# Minibinder mutants against a YdeI/OmpD-associated protein

The target was a bacteriocin-protection protein of the YdeI/OmpD-associated family, from Spirochaetaceae.

Target sequence: MSKQLLFHSRDEFRKWLQNNCSQDESVWLLFEKGKDSTTLSAHDALKEALCFGWIDGQFGKANESDDTKYSKKFSPRRKKSKWSEKNKKLAEALTQSGLMTEYGLQAIEDAKRDGMWNPQKKKDNLAEKILLLESALIEFPELYDTFKHYPPSGRKTLSYYFADAKKEETKKKRLTQIIDAIKSNKKSVM

Starting binder sequence: SRKERALRALRESSAAYDAVLARLDEGQRDLLEAFLEDVLDAWFEGEDSMGETMERVYDEKFGDFDLLTHEELEALSDDMREAIVANGVYE

Structure prediction before any mutation:
Amino acid sequence: MSKQLLFHSRDEFRKWLQNNCSQDESVWLLFEKGKDSTTLSAHDALKEALCFGWIDGQFGKANESDDTKYSKKFSPRRKKSKWSEKNKKLAEALTQSGLMTEYGLQAIEDAKRDGMWNPQKKKDNLAEKILLLESALIEFPELYDTFKHYPPSGRKTLSYYFADAKKEETKKKRLTQIIDAIKSNKKSVM
Amino acid sequence: SRKERALRALRESSAAYDAVLARLDEGQRDLLEAFLEDVLDAWFEGEDSMGETMERVYDEKFGDFDLLTHEELEALSDDMREAIVANGVYE
């Protein structure tokens, strides 16, 4: 049974975080459904959490089967957690307004040190995906040649479509669709 | 399943989903659907926020391939959160 906390304002949650943000345990916060909350909103809770190196997570139901509320898990930000662009923008604004604490600044510094603030994007394996589709087309020389001279955007889209298939049955079906698209000189499968 | 209910709720309620769908061709729509499935698989199994989960899964799946803009990812993340809450998709 998870502990569920209800806060009525940002200041109330901020005071709790000041006293508790060093704990390892997650907490579940209660929020009212709808736009006109009489208690702390989930967005404002996120702002205070970021100030203390915490983050929101999964949703849950409120205890006691209260359909007017839901719960949201808040926890210390884990190591090697990637920062979203939205949360980076929020953290920057919170710093500019003077609300960020040393706990939140440490979380940002840790993310920068670990490469999680601006992580190296996984390099697009486009060349590999193109080779996969070309290999499937090799026994159809005219289609193979047509595909090799396709506009770059079309080659990219068709290659991603083919490579995204997980099951062999799906891969065969998508290859048939791609073959038909190439015969019709279309940019996508129909 | 929770994944299927969340996707249905998103498709029925999300202006962001509708806007993205309108500009994508059929192949790209299939990529979008597979992406959203992967996001929900990661979300229900993980500890990250929805927005951070979407960005991580997008980068892992597509890298710098421009299927969705950053603004579209943020909007889809917001709408997915709202759909899950509105429809009680916790179990």
């Amino acid at each position: 049974m998870s502990k569920q906390l209800l806060f009525h304002s940002r200041d109330e949650f901020r005071k709790w975080l000041q006293n508790n943000c060093s704990q390892d345990e997650s907490v579940w916060l209660l929020f009212e459904k709808g736009k006109d909350s009489t208690t702390l909103s989930a967005h404002d809770a996120l702002k205070e959490a970021l100030c203390f190196g915490w983050i929101d997570g999964q949703f849950g139901k409120a205890n006691e089967s209260d359909d007017t509320k839901y719960s949201k898990k808040f926890s210390p930000r884990r190591k090697k957690s990637k920062w979203s662009e939205k949360n980076k923008k929020l953290a920057e604004a919170l710093t500019q307004s003077g609300l960020m604490t040393e706990y939140g600044l440490q979380a940002i510094e840790d993310a920068k040190r670990d490469g999680m603030w601006n992580p190296q994007k996984k390099k697009d394996n486009l060349a590999e995906k193109i080779l996969l589709l070309e290999s499937a087309l090799i026994e159809f020389p005219e289609l193979y040649d047509t595909f090799k001279h396709y506009p770059p955007s079309g080659r990219k889209t068709l290659s991603y479509y083919f490579a995204d298939a997980k099951k062999e049955e799906t891969k065969k079906k998508r290859l048939t669709q791609i073959i038909d698209a190439i015969k019709s000189n279309k940019k996508s499968v129909m | 399943s929770r994944k299927e209910r969340a996707l249905r709720a998103l498709r029925e309620s999300s202006a962001a989903y509708d806007a993205v769908l309108a500009r994508l061709d059929e192949g790209q729509r299939d990529l979008l659907e597979a992406f959203l499935e992967d996001v929900l698989d990661a979300w229900f199994e993980g500890e990250d926020s929805m927005g951070e989960t979407m960005e991580r899964v997008y980068d892992e799946k597509f890298g710098d391939f421009d299927l969705l803009t950053h603004e579209e990812l943020e909007a889809l993340s917001d709408d997915m959160r709202e759909a899950i809450v509105a429809n009680g998709v916790y179990e």

All structures were predicted, and every change in binding was scored by a computational model rather than measured.

## 1. E55T

In the starting design, which served as the first baseline, E55 on binder helix 4 lay against target S84 and E85 and hydrogen-bonded to K82 and the E85 backbone. With E55T, the mutant was predicted to bind worse and was set aside. Threonine only grazed target W83 and S84. Its short, branched side chain probably could not maintain the hydrogen bonding, a loss that outweighed any relief from acidic E85.

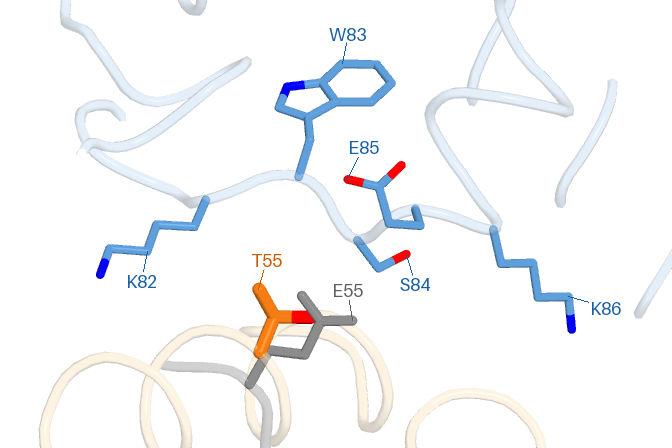
E55T, with the old side chain in gray, the new one in orange, and target K82, W83, S84, E85 and K86 in blue. In every panel, a dashed line is a polar contact in that particular model; the text counts only contacts that most of the models share.

## 2. E52P

E52P replaced a helix 4 glutamate that formed a salt bridge with target R77, rested on W83 and S84, and hydrogen-bonded to N87. The swap was predicted to destabilize the complex greatly, so the baseline stood. The mutant could not be placed reliably on the target. Proline lacks both the charge and a backbone NH, and may have disturbed the helix as well as the polar contacts.

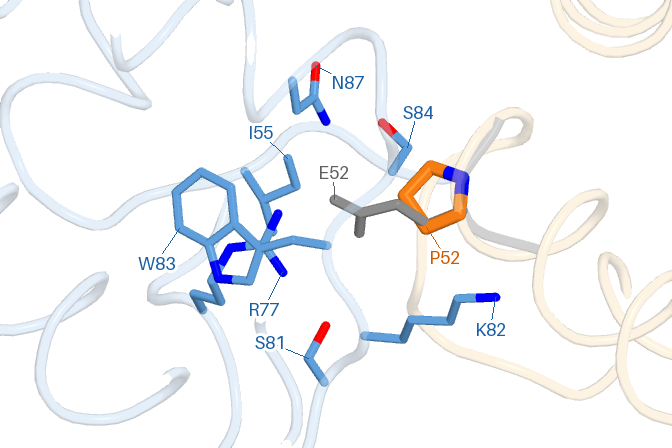
E52P laid onto the baseline's pose, beside target R77, W83, S84 and N87.

## 3. D30E+E55H

Binder D30, on helix 3, leaned on target Y161, while E55 engaged target K82, S84 and E85. D30E+E55H was far inferior by the score and was dropped. No trustworthy binding arrangement emerged, so contacts could not explain the result. The earlier sensitivity of position 55 made histidine a suspect, but neither swap was tested alone.

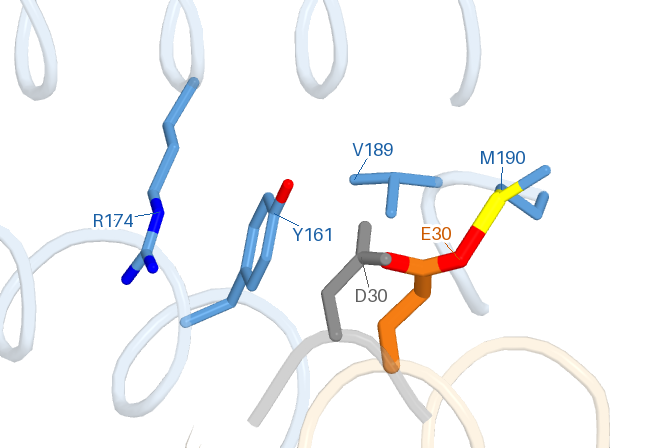
D30E near target Y161, R174, V189 and M190.

## 4. R81E

R81E reversed a charge on binder helix 5, where arginine touched target F59 and sat near K72 and K86. This mutant was predicted to bind far better and became the baseline. E81 kept the F59 contact and formed a salt bridge with K72, while binder V85 gained a backbone hydrogen bond to target K33. Removing a positive charge from beside the lysines likely helped, and the new ion pair may have added to the gain.

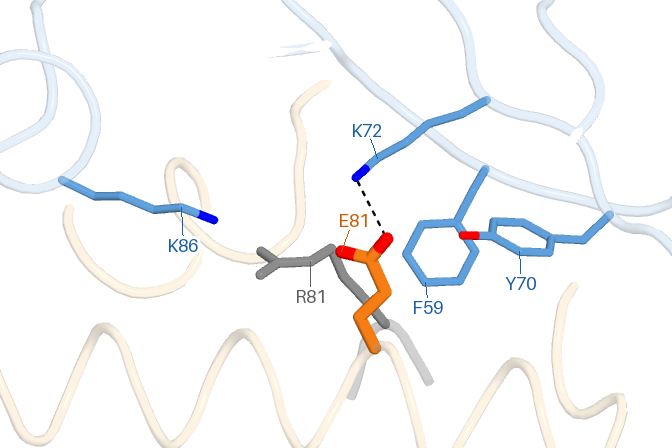
R81E among target F59, Y70, K72 and K86.

## 5. A34I

A34I enlarged a helix 3 residue that only brushed target D164. Predicted binding hardly changed, and alanine stayed. Isoleucine reached target Y161, D164 and R174, but covering a partly charged patch with a hydrophobic side chain perhaps offered little net benefit.

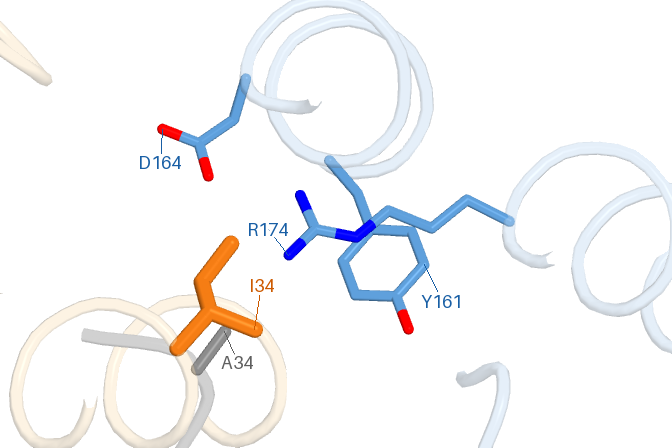
A34I facing target Y161, D164 and R174.

## 6. F65P+Y90F

Both swaps fell in binder loops, where F65 rested against target K156 and Y160, and Y90 against target F59, G60 and K61. The mutant was about level with the baseline by the score and was not kept. P65 made no lasting contact, whereas F90 held its neighbors and added target Y70. Binder E71 also gained a salt bridge with target K89. Gains and losses may have cancelled.

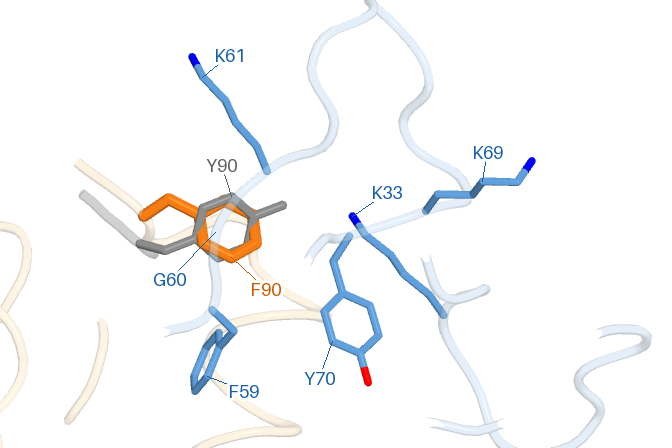
Y90F with target F59, G60, K61 and Y70.

## 7. W43I+E81F

Binder W43, on helix 3, covered target Q58 and F59 and made a backbone hydrogen bond to Q58. Binder E81 touched F59 and paired with target K72. W43I+E81F was predicted neither to stabilize nor to destabilize the complex appreciably, and the baseline remained.

I43 retained only F59, while F81 nestled against target A42, F59, Y70 and K72. Binder S49 also gained a backbone hydrogen bond with target D56. Aromatic packing may have made up for the lost salt bridge and the smaller residue at 43, suggesting that position 81 did not strictly need an acid.

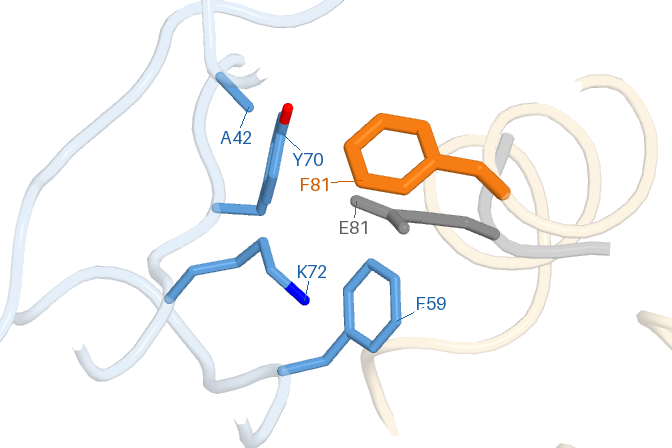
E81F beside target A42, F59, Y70 and K72.

## 8. G51A+E52D

On helix 4 of the current baseline, G51 had no consistent partner and E52 simply lay against target I55. G51A+E52D was superior by the score, and both swaps were carried forward.

A51 touched target K86. D52 formed a salt bridge with target R77, contacted K82 and W83, and hydrogen-bonded to S84 and N87. The shorter acid seemed to fit this polar site more neatly, and alanine may have steadied the helix, but their contributions were not separated.

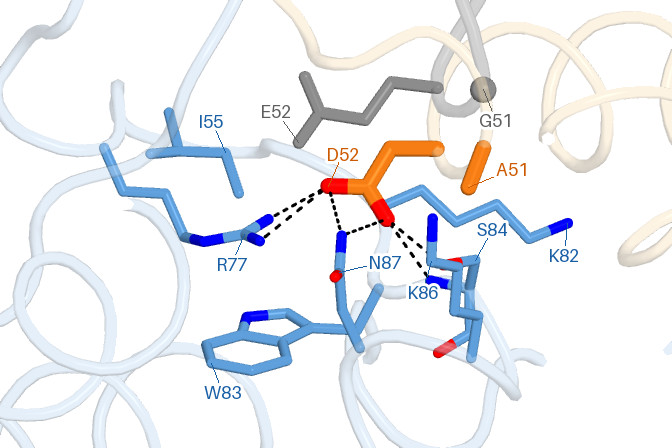
G51A+E52D with target R77, W83, S84, K86 and N87.

## 9. E33Y+D52N

This pair changed E33 on binder helix 3, which lacked a regular target contact, and D52, which held target R77, S84 and N87. The mutant was predicted to bind worse and was discarded. Y33 reached target M190, but N52 only skimmed S84 and N87, and binder D48 lost its salt bridge to target R78. Since asparagine nearly matches aspartate in shape, the missing charge was the likeliest cause, although Y33 could have contributed.

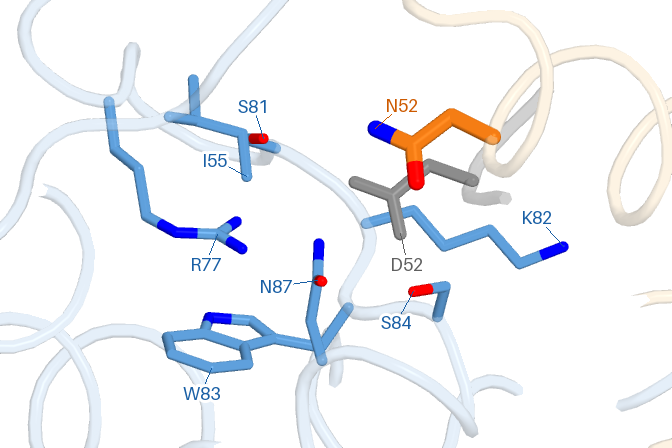
D52N near target R77, W83, S84 and N87.

## 10. G27A

G27A added a methyl group on helix 3, where glycine lightly touched target T157 and K187. By the score the two designs were comparable, so glycine was retained. A27 met target Y161 and V189, and binder D25 and E26 picked up target S188 and V189, respectively. These extra contacts apparently counted for little.

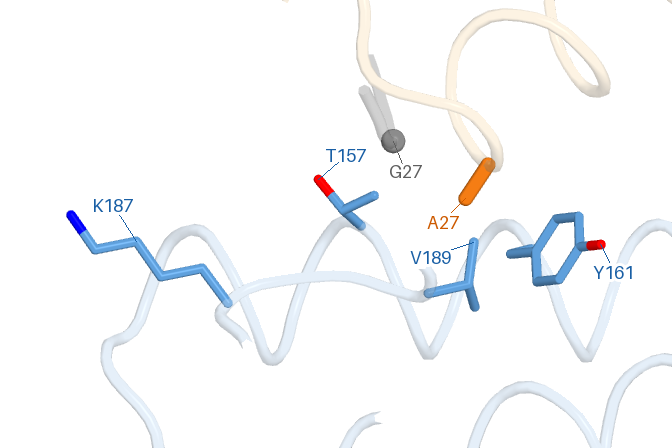
G27A alongside target T157, Y161, K187 and V189.

## 11. D30L+E55D

In this baseline, binder D30 hydrogen-bonded to target S188 and the V189 backbone, while E55 sat against target S84 and bonded to the E85 backbone. D30L+E55D was predicted to stabilize the complex and became the new baseline.

L30 traded the hydrogen bonds for packing against target Y161 and Q177, and D55 preserved the glutamate's contacts. Leucine on an aromatic ring offered a plausible explanation, though the shorter, less flexible acid at 55 might also have helped.

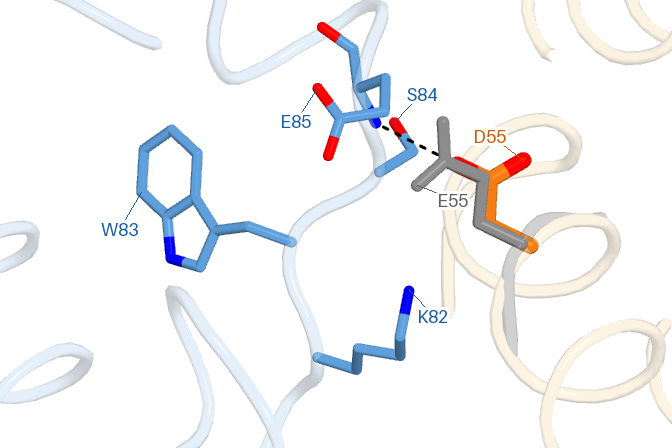
E55D next to target K82, W83, S84 and E85.

## 12. D38R+D64Y

D38 on binder helix 3 lay near the like-charged target D164, and loop residue D64 made glancing contact with target K121 and D124. D38R+D64Y proved inferior by the score and was not adopted.

Y64 settled against target L126, K156 and Y160. R38 formed a salt bridge with D164 but approached target R174, and binder K61 lost its own bridge to D164. The arginine may have merely displaced an existing ion pair while adding repulsion, though a cost from tyrosine could not be excluded.

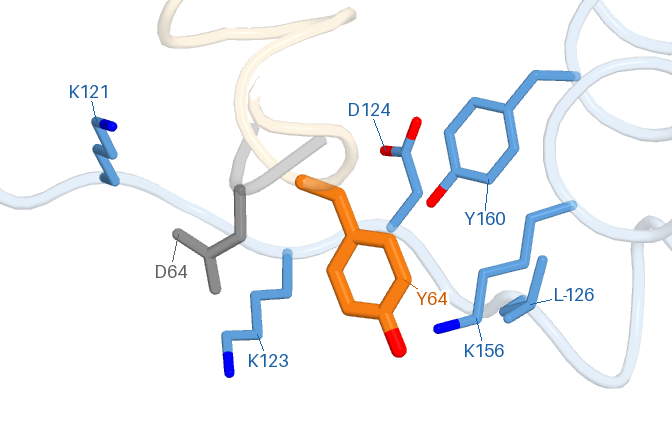
D64Y with target K121, D124, L126, K156 and Y160.

## 13. D55H+G63E

Binder D55 contacted target S84 and the E85 backbone, while G63, in the loop after helix 4, scarcely reached target K121 and K122. With D55H+G63E, the design was predicted to bind far worse, leaving the baseline in place.

H55 stayed against S84 but lost the hydrogen bond, and E63 only brushed K121. Farther away, binder L31 lost target Y160 and Y161. As with the other swaps at 55, the result fitted a preference for a carboxylate there, but replacing a flexible loop glycine may also have hurt.

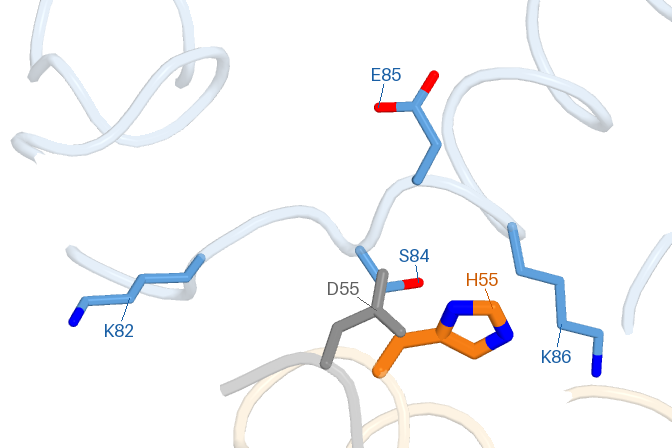
D55H beside target K82, S84, E85 and K86.

## 14. D59A+F62W

On binder helix 4, D59 formed a salt bridge with target K82, and F62 made slight contact with target Y160. Together, the swaps were predicted to destabilize the complex, and neither was kept. A59 lost contact, W62 merely grazed target D164, and binder L31 came away from Y160. Binder E60 took over the pairing with K82, but perhaps too poorly to offset the loss of D59 or any disturbance from the bulkier ring.

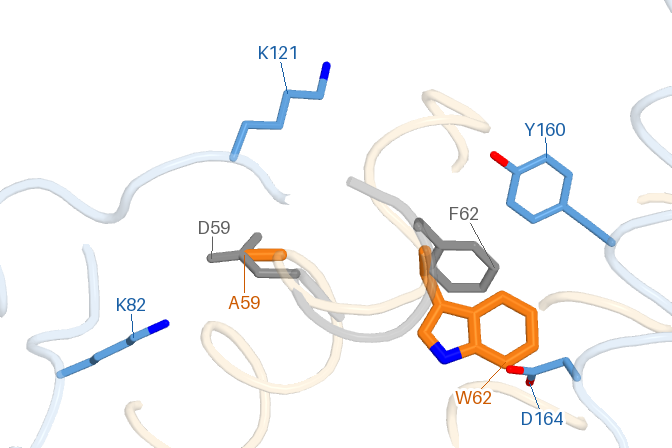
D59A+F62W with target K82, K121, Y160 and D164.

## 15. R56E+E91D

R56 on binder helix 4 lay against target K82 and near R78, while the binder's terminal E91 touched target K61. R56E+E91D was predicted to bind about as well as the baseline and did not replace it. Both new residues kept the same packing partners. E56 removed a like-charge pairing but formed no salt bridge, and the original repulsion may have been weak.

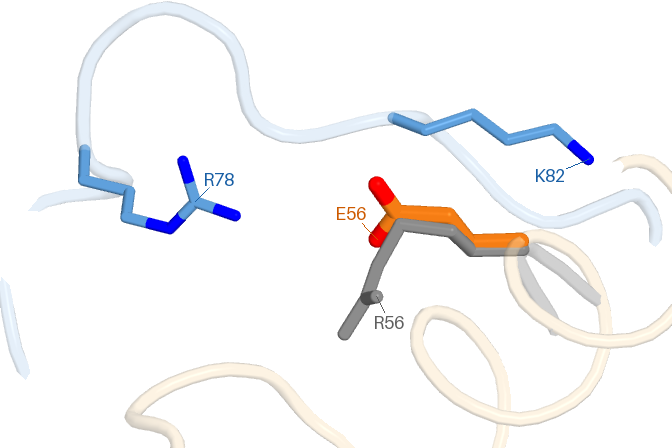
R56E near target R78 and K82.

## The best design and what the target favored

The best design was mutant 11, which carried D30L+G51A+E52D+E55D+R81E and was predicted to bind far better than the start, with a confidently modelled interface.

Final binder sequence: SRKERALRALRESSAAYDAVLARLDEGQRLLLEAFLEDVLDAWFEGEDSMADTMDRVYDEKFGDFDLLTHEELEALSDDMEEAIVANGVYE

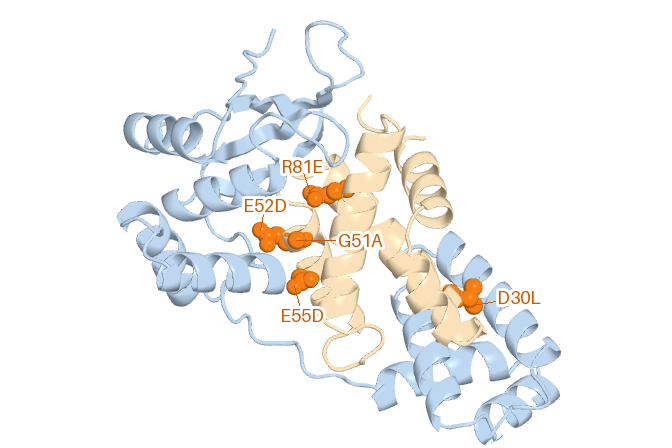
The final complex, with the target in pale blue, the binder in pale orange and the side chains that differ from the start as orange spheres.

The predictions favored well-placed acids on binder helix 4. Aspartate at 52 suited target R77, S84 and N87, and either aspartate or glutamate at 55 held the target's E85 backbone. At binder position 81, glutamate facing target K72 gave the only gain traceable to a single swap, although phenylalanine was tolerated alongside W43I.

The favored design also covered the target's aromatics with hydrophobic side chains. Binder W43, I84, V85 and Y90 gathered around target F59, and binder L30, L31 and F65 lay over target Y160 and Y161. Leucine at 30 and alanine at 51 were each favored as part of a pair.

The predictions argued against arginine at 81, proline at 52 and threonine at 55. Paired swaps cast further doubt on asparagine at 52, histidine at 55, and disturbing the salt bridges of binder D59 and K61. Extra contacts alone, as at binder positions 27 and 34, brought no predicted benefit.